Side-chain changes in a minibinder against NEURL4

The starting design was an 83-residue helical minibinder that rested its third helix against a loop-rich surface of human Neuralized-like protein 4 (NEURL4). All structures and binding changes described here were predicted by a computational model rather than observed.

Target sequence: TLEFLENHGKNILLSNGNRTATRVASYNQGIVVINQPLVPQLLVQVRIDFLNRQWTSSLVLGVITCAPERLNFPASACALKRAAWLLRGRGVFHNGLKICEKFGPNLDTCPEGTILGLRLDSSGGLHLHVNGVDQGVAVPDVPQPCHALVDLYGQCEQVTIVNP

Starting binder: SKEDLAKKLIELYKKALELVEKGASEEEIRKLLEEVVKIAEELGDEYLIDFAKLALELFEDGDLEQLRYYIELALEYAEELLE

Here is the predicted structure of the unmutated complex.
Amino acid sequence: TLEFLENHGKNILLSNGNRTATRVASYNQGIVVINQPLVPQLLVQVRIDFLNRQWTSSLVLGVITCAPERLNFPASACALKRAAWLLRGRGVFHNGLKICEKFGPNLDTCPEGTILGLRLDSSGGLHLHVNGVDQGVAVPDVPQPCHALVDLYGQCEQVTIVNP
Amino acid sequence: SKEDLAKKLIELYKKALELVEKGASEEEIRKLLEEVVKIAEELGDEYLIDFAKLALELFEDGDLEQLRYYIELALEYAEELLE
């Protein structure tokens, strides 16, 4: 079954059979990774459970291609260079570059209860789903193997893995 | 104003790149990066704060190549905020 890896950001507490991640301090150190690599038939979904509106930025979604079990996570996903493709705010980012100015919804405004999903298509394209609706290809050719990543950043203090 | 603070932050980052490139004293660069952290915290933007703290951390570790890289990312982000 899908779970968050035990290797995660320093401010994360896992619960609910490692299916719920909570950031228990500060605004960062909240990176979590899904335990199984993405494959075309796998839709990884997380629900935003709790937001703290004190902050202005919110969660980051994405994928990483390096081995997540031994990764020394940085304070935020923005420091993951070549290993990561990230959906942040309204943009898509890789290696510090905004490779798409506007894709899907603005993640900084997603309310509690939003279900966000990631899957690969058969061509290696990364798709974002929002509340069950496919938003299209965010990244056209992601190297495999890769794992889904969530950074419980800023506003986002809790997410739970949910089944499709 | 927050706009004035953001412009000062950008100016300080650009100065930091110049000082690193010409090999200025560690004390001078550290003081400048510490001021960047203070301004970022006053602005209250999470990414500005993270970039500023990362820059100081990389400088203290002596990783000047990574420091330059992340200052450039911070500048890009800060300039987008002013748009």
């Amino acid at each position: 079954t899908l779970e968050f890896l035990e290797n995660h950001g320093k401010n994360i507490l896992l619960s609910n059979g490692n299916r719920t991640a909570t950031r228990v301090a500060s605004y960062n150190q909240g990176i979590v990774v899904i335990n199984q690599p993405l494959v075309p038939q796998l839709l990884v979904q997380v629900r935003i459970d709790f937001l703290n509106r004190q902050w202005t930025s919110s969660l980051v979604l994405g994928v990483i291609t390096c081995a997540p079990e031994r990764l020394n996570f940085p304070a935020s996903a923005c420091a993951l260079k070549r290993a990561a493709w990230l959906l942040r705010g309204r943009g898509v980012f890789h290696n510090g570059l905004k490779i798409c100015e506007k894709f899907g919804p603005n993640l900084d405004t997603c309310p509690e209860g939003t279900i966000l999903g990631l899957r690969l298509d058969s061509s290696g394209g990364l798709h974002l789903h929002v509340n069950g609706v496919d938003q299209g290809v965010a990244v056209p050719d992601v190297p495999q193997p890769c794992h889904a990543l969530v950074d419980l950043y800023g506003q986002c203090e809790q997410v739970t893995i949910v089944n499709p | 104003s927050k706009e004035d603070l953001a412009k000062k932050l950008i100016e300080l980052y650009k100065k930091a790149l110049e000082l690193v490139e010409k090999g200025a004293s560690e004390e001078e660069i550290r003081k400048l990066l510490e001021e960047v952290v203070k301004i970022a915290e006053e602005l209250g933007d999470e990414y500005l704060i993270d970039f500023a703290k990362l820059a100081l951390e990389l400088f203290e570790d002596g990783d000047l190549e990574q420091l330059r890289y992340y200052i450039e990312l911070a500048l890009e982000y800060a300039e987008e905020l002013l748009e």

The binder's E46 lay against target Y27, W55, S57 and Y153, hydrogen bonding to the backbone of T56 and S57. Its neighbour Y47 leaned on target S57, R88 and Y153. Binder I49 touched target Y27, and binder D50 hydrogen bonded to target Y27 and Y153. Each variant was made by mutating the best binder so far, the template, and was compared with it.

The first variant combined E46L, F51Y, L54I and Q66D, and its predicted affinity was far higher. L46 stayed among the target's Y27, W55 and Y153, aromatic rings that plausibly suited leucine better than a carboxylate. Where F51 had lacked a stable partner, Y51 met target C78 and hydrogen bonded to target R88. I54 sat more fully on target A79, and D66, replacing an unengaged glutamine, formed a salt bridge with target K81. Binder E80 also came near the like-charged target E101. No single mutation could be credited, and all four entered the template.

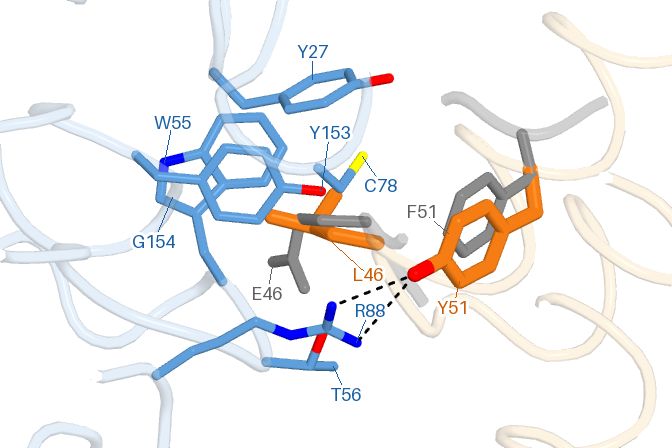
E46L and F51Y near target Y27, W55, C78, R88 and Y153, with old side chains gray, new ones orange and target residues blue. In every panel, a dashed line is a polar contact in that particular model; the text goes by what most predictions agree on, which may be fewer bonds.

Y51E alone gave a far poorer predicted binder. The tyrosine had engaged target C78 and R88, and without it the binder could not be placed reliably. Glutamate might seem a natural partner for arginine, but the ring's bulk and reach apparently mattered more.

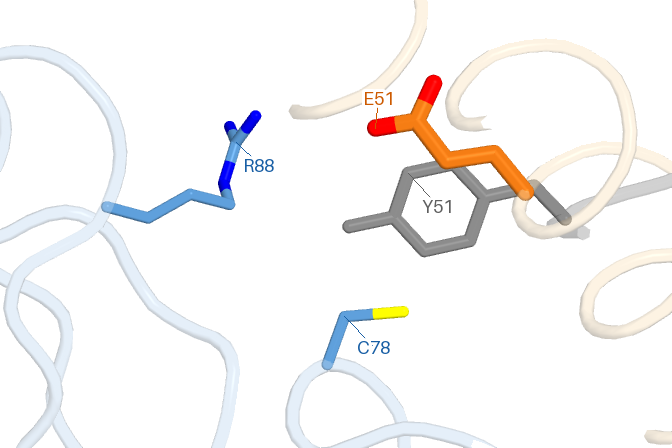
Y51E beside target C78 and R88.

E65D left predicted affinity about the same and was not kept. Neither the longer nor the shorter acid made lasting contact with the target from this spot on helix 4.

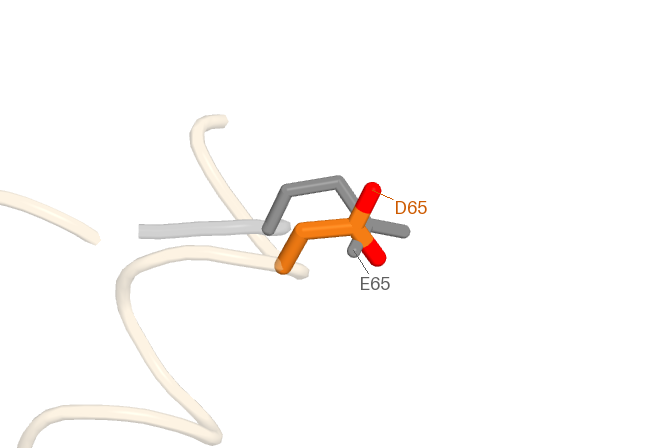
E65D, with no target residue close enough to show.

Combining I54L, E65D and E72K also made little difference to the calculation, so the template stood. Leucine covered target A79 as isoleucine had, while binder positions 65 and 72 stayed unengaged. Elsewhere, binder D50 gained a hydrogen bond to target N28, and binder Y70 traded packing against target K81 for a bond to its backbone.

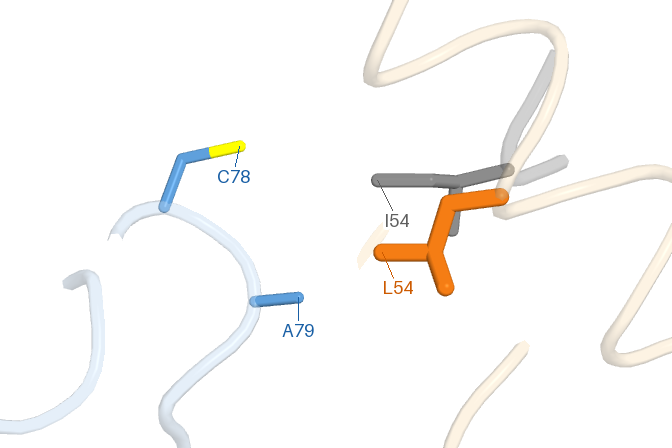
I54L, from the combined variant, beside target C78 and A79.

I54L by itself was neither favored nor disfavored by the calculation, and was set aside. A few neighbouring hydrogen bonds rearranged, but both isomers rested on target A79, suggesting that this small hydrophobic patch accepted either shape.

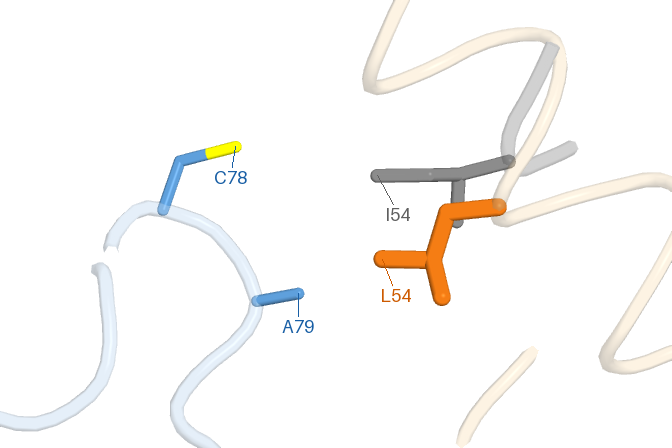
I54L as a single mutation, beside target C78 and A79.

L58E with E65D gave slightly higher predicted affinity, and both were carried forward. Neither position engaged the target before or after, so the contacts did not explain the gain.

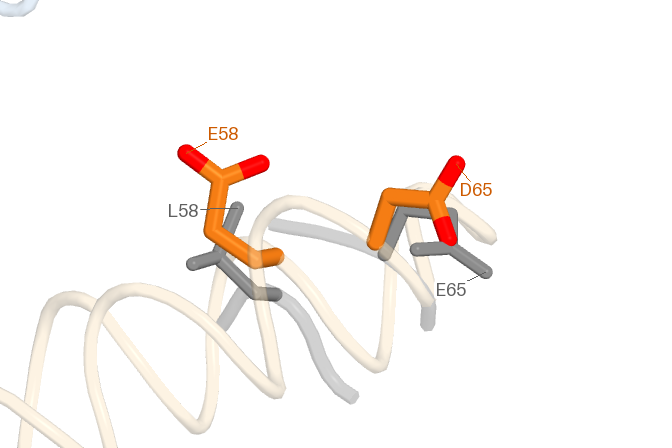
L58E and E65D, with no target residue near enough to draw.

The next variant, Y47L, D50Y, Y70V and Y77D, was strongly disfavored by the calculation. No dependable binding arrangement remained. In the template, Y47 had nestled against target S57, C78, R88 and Y153, and D50 had hydrogen bonded to target Y27, S76 and Y153. Binder Y70 had lain on target A79 and K81, while binder Y77 only grazed target R88. Putting a bulky ring into the aspartate's polar network may have hurt, but that could not be separated from losing three tyrosines.

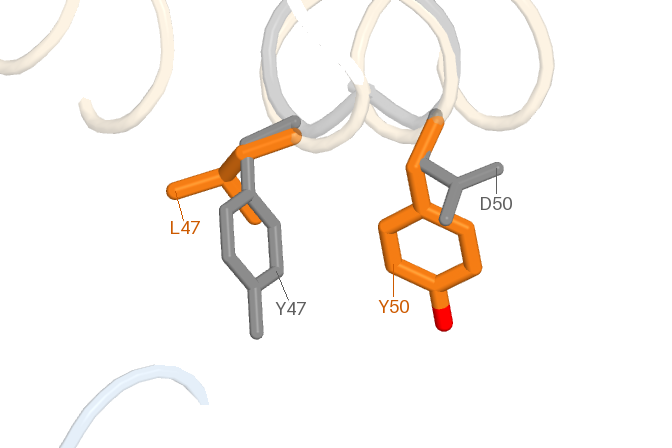
D50Y and Y47L, with the old binder overlaid on the new pose and no target residue close enough to show.

Y69R, Y70I and L73N together lowered predicted affinity. R69 kept a hydrogen bond to the backbone of target N95 but lost the tyrosine's packing against target K81 and L97. I70 gave up the contacts with target A79 and K81. N73 bonded to the backbone of target G96, where leucine had covered both G96 and L97. Although binder E76 now reached target K98, helix 4 seemed to need the packing it had lost.

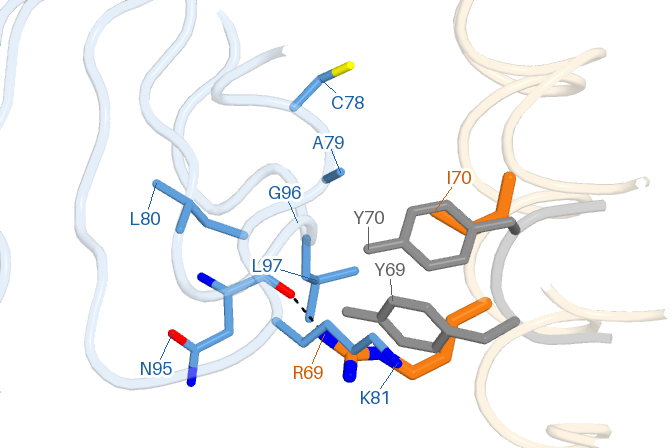
Y69R and Y70I near target A79, K81, N95, G96 and L97.

D61R, E72K and E76Q produced a comparable predicted binder, which was not adopted. Binder positions 61 and 72 remained free of stable contacts, Q76 only brushed target L97, and binder I54 lost its hold on target A79.

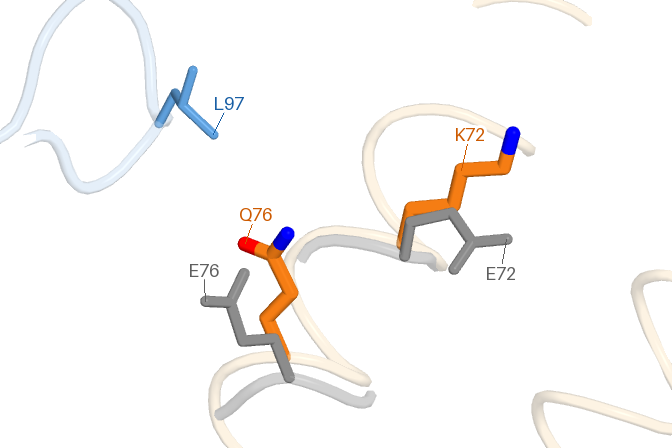
E76Q and E72K, shown with target L97.

The set I54L, D61R, E72Q and E76M was slightly favored by the calculation and became the template. L54 sat on target A79 as I54 had, the other three positions still had no lasting partners, and binder Y69 lost its packing against target L97. These contacts offered no clear reason for the improvement.

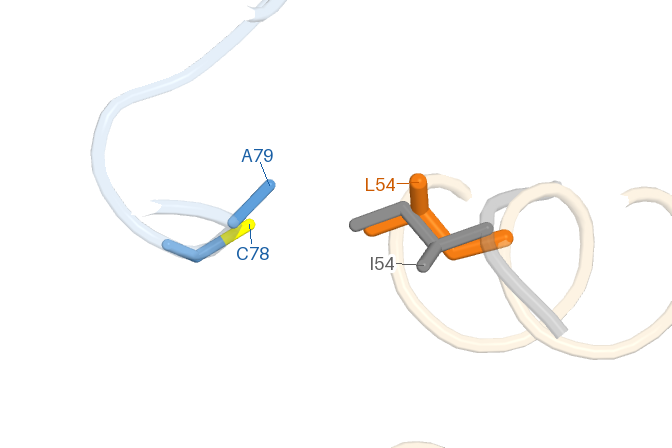
I54L next to target C78 and A79.

With Y51Q and E80Y, predicted affinity was far lower. The binder sat differently, and Q51 hydrogen bonded to target S57 and Y153, whereas tyrosine had engaged target C78 and R88. Binder E80 had formed a salt bridge with target K98 despite lying near target E101, while Y80 rested on target Q54. Either mutation could have contributed, though the result echoed Y51E in suggesting that a polar side chain could not replace that tyrosine.

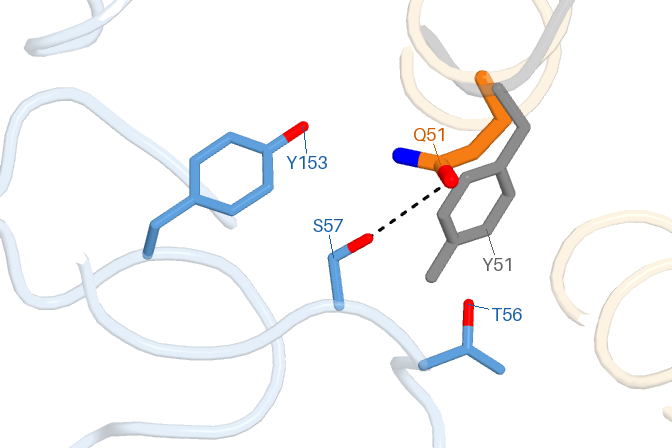
Y51Q near target T56, S57 and Y153, with the old binder overlaid on the new pose.

E79K with E83K left predicted affinity essentially unchanged, and the template stayed. Both charge reversals, near the binder's C terminus, lay outside the interface, although binder Y47 picked up a hydrogen bond to target R88.

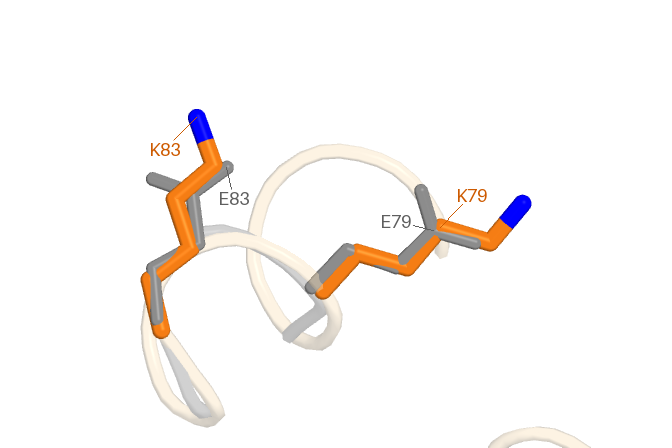
E79K and E83K, with no target residue within drawing range.

M76L with E83K made a slightly better predicted binder, and both were kept. L76 lightly touched target L97, which methionine had not, while position 83 still had no partner. That hydrophobic touch may have helped, but the evidence was thin.

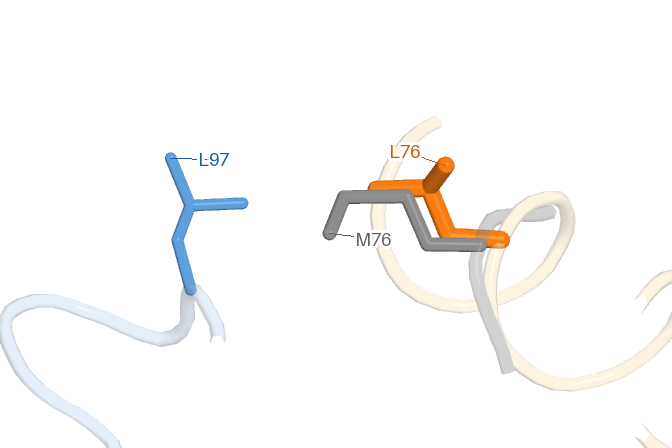
M76L beside target L97.

The calculation strongly disfavored the combination of L46K, Y69N and Y77H. The binder no longer had a reliable placement. L46 had occupied the target's aromatic patch, Y69 had engaged target K81 and N95, and Y77 had just reached target S57 and R88. A charge at binder position 46 and the loss of the ring at 69 were both plausible causes, and neither was tested alone.

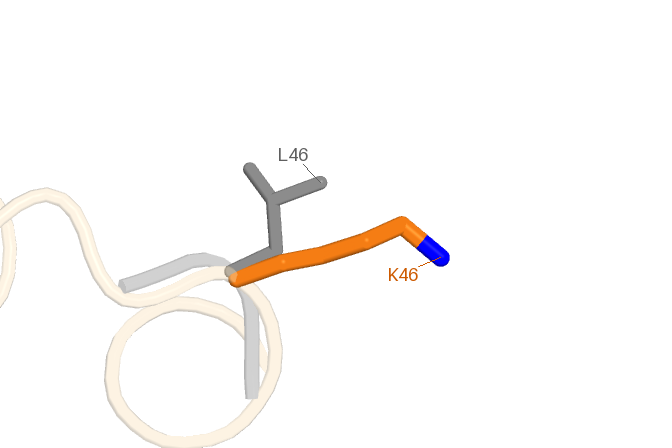
L46K, with the old binder overlaid on the new pose and no target residue near enough to draw.

The best design overall was thus the variant that added M76L and E83K. It had a confidently modelled interface and far higher predicted affinity than the start, from which it differed by E46L, F51Y, L58E, D61R, E65D, Q66D, E72Q, E76L and E83K.

Final binder: SKEDLAKKLIELYKKALELVEKGASEEEIRKLLEEVVKIAEELGDLYLIDYAKLALEEFERGDLDDLRYYIQLALLYAEELLK

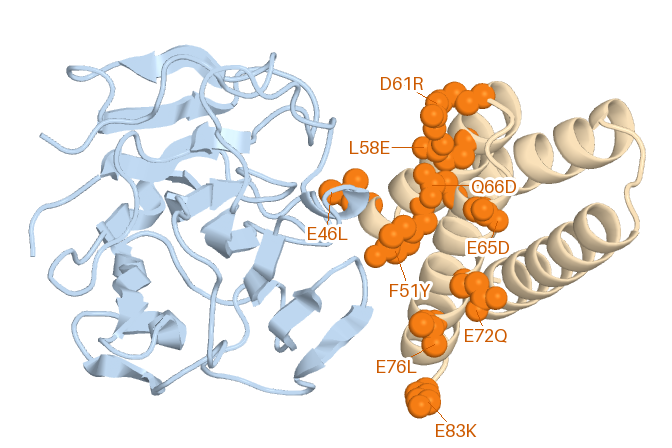
The final complex, with the target pale blue, the binder pale orange and side chains that differ from the start as orange spheres.

What, then, did this target want? On the binder's helix 3, the predictions favored a hydrophobic leucine at 46 against target Y27, W55 and Y153, tyrosines at 47 and 51 to meet target C78 and R88, and a small hydrogen-bonding aspartate at 50. Either leucine or isoleucine served at 54, over target A79. On helix 4 they favored an acid at 66 facing target K81, a tyrosine at 69 along that same lysine, and a leucine at 73 over target G96 and L97. Most of these preferences were inferred from grouped mutations, with the clearest evidence for binder Y51. The predictions argued against trading that tyrosine for glutamate or glutamine and, less certainly, against a charge at 46, bulk at 50, or stripping the tyrosines and leucine from the contact face of helix 4. Mutations away from the interface moved predicted affinity slightly at most.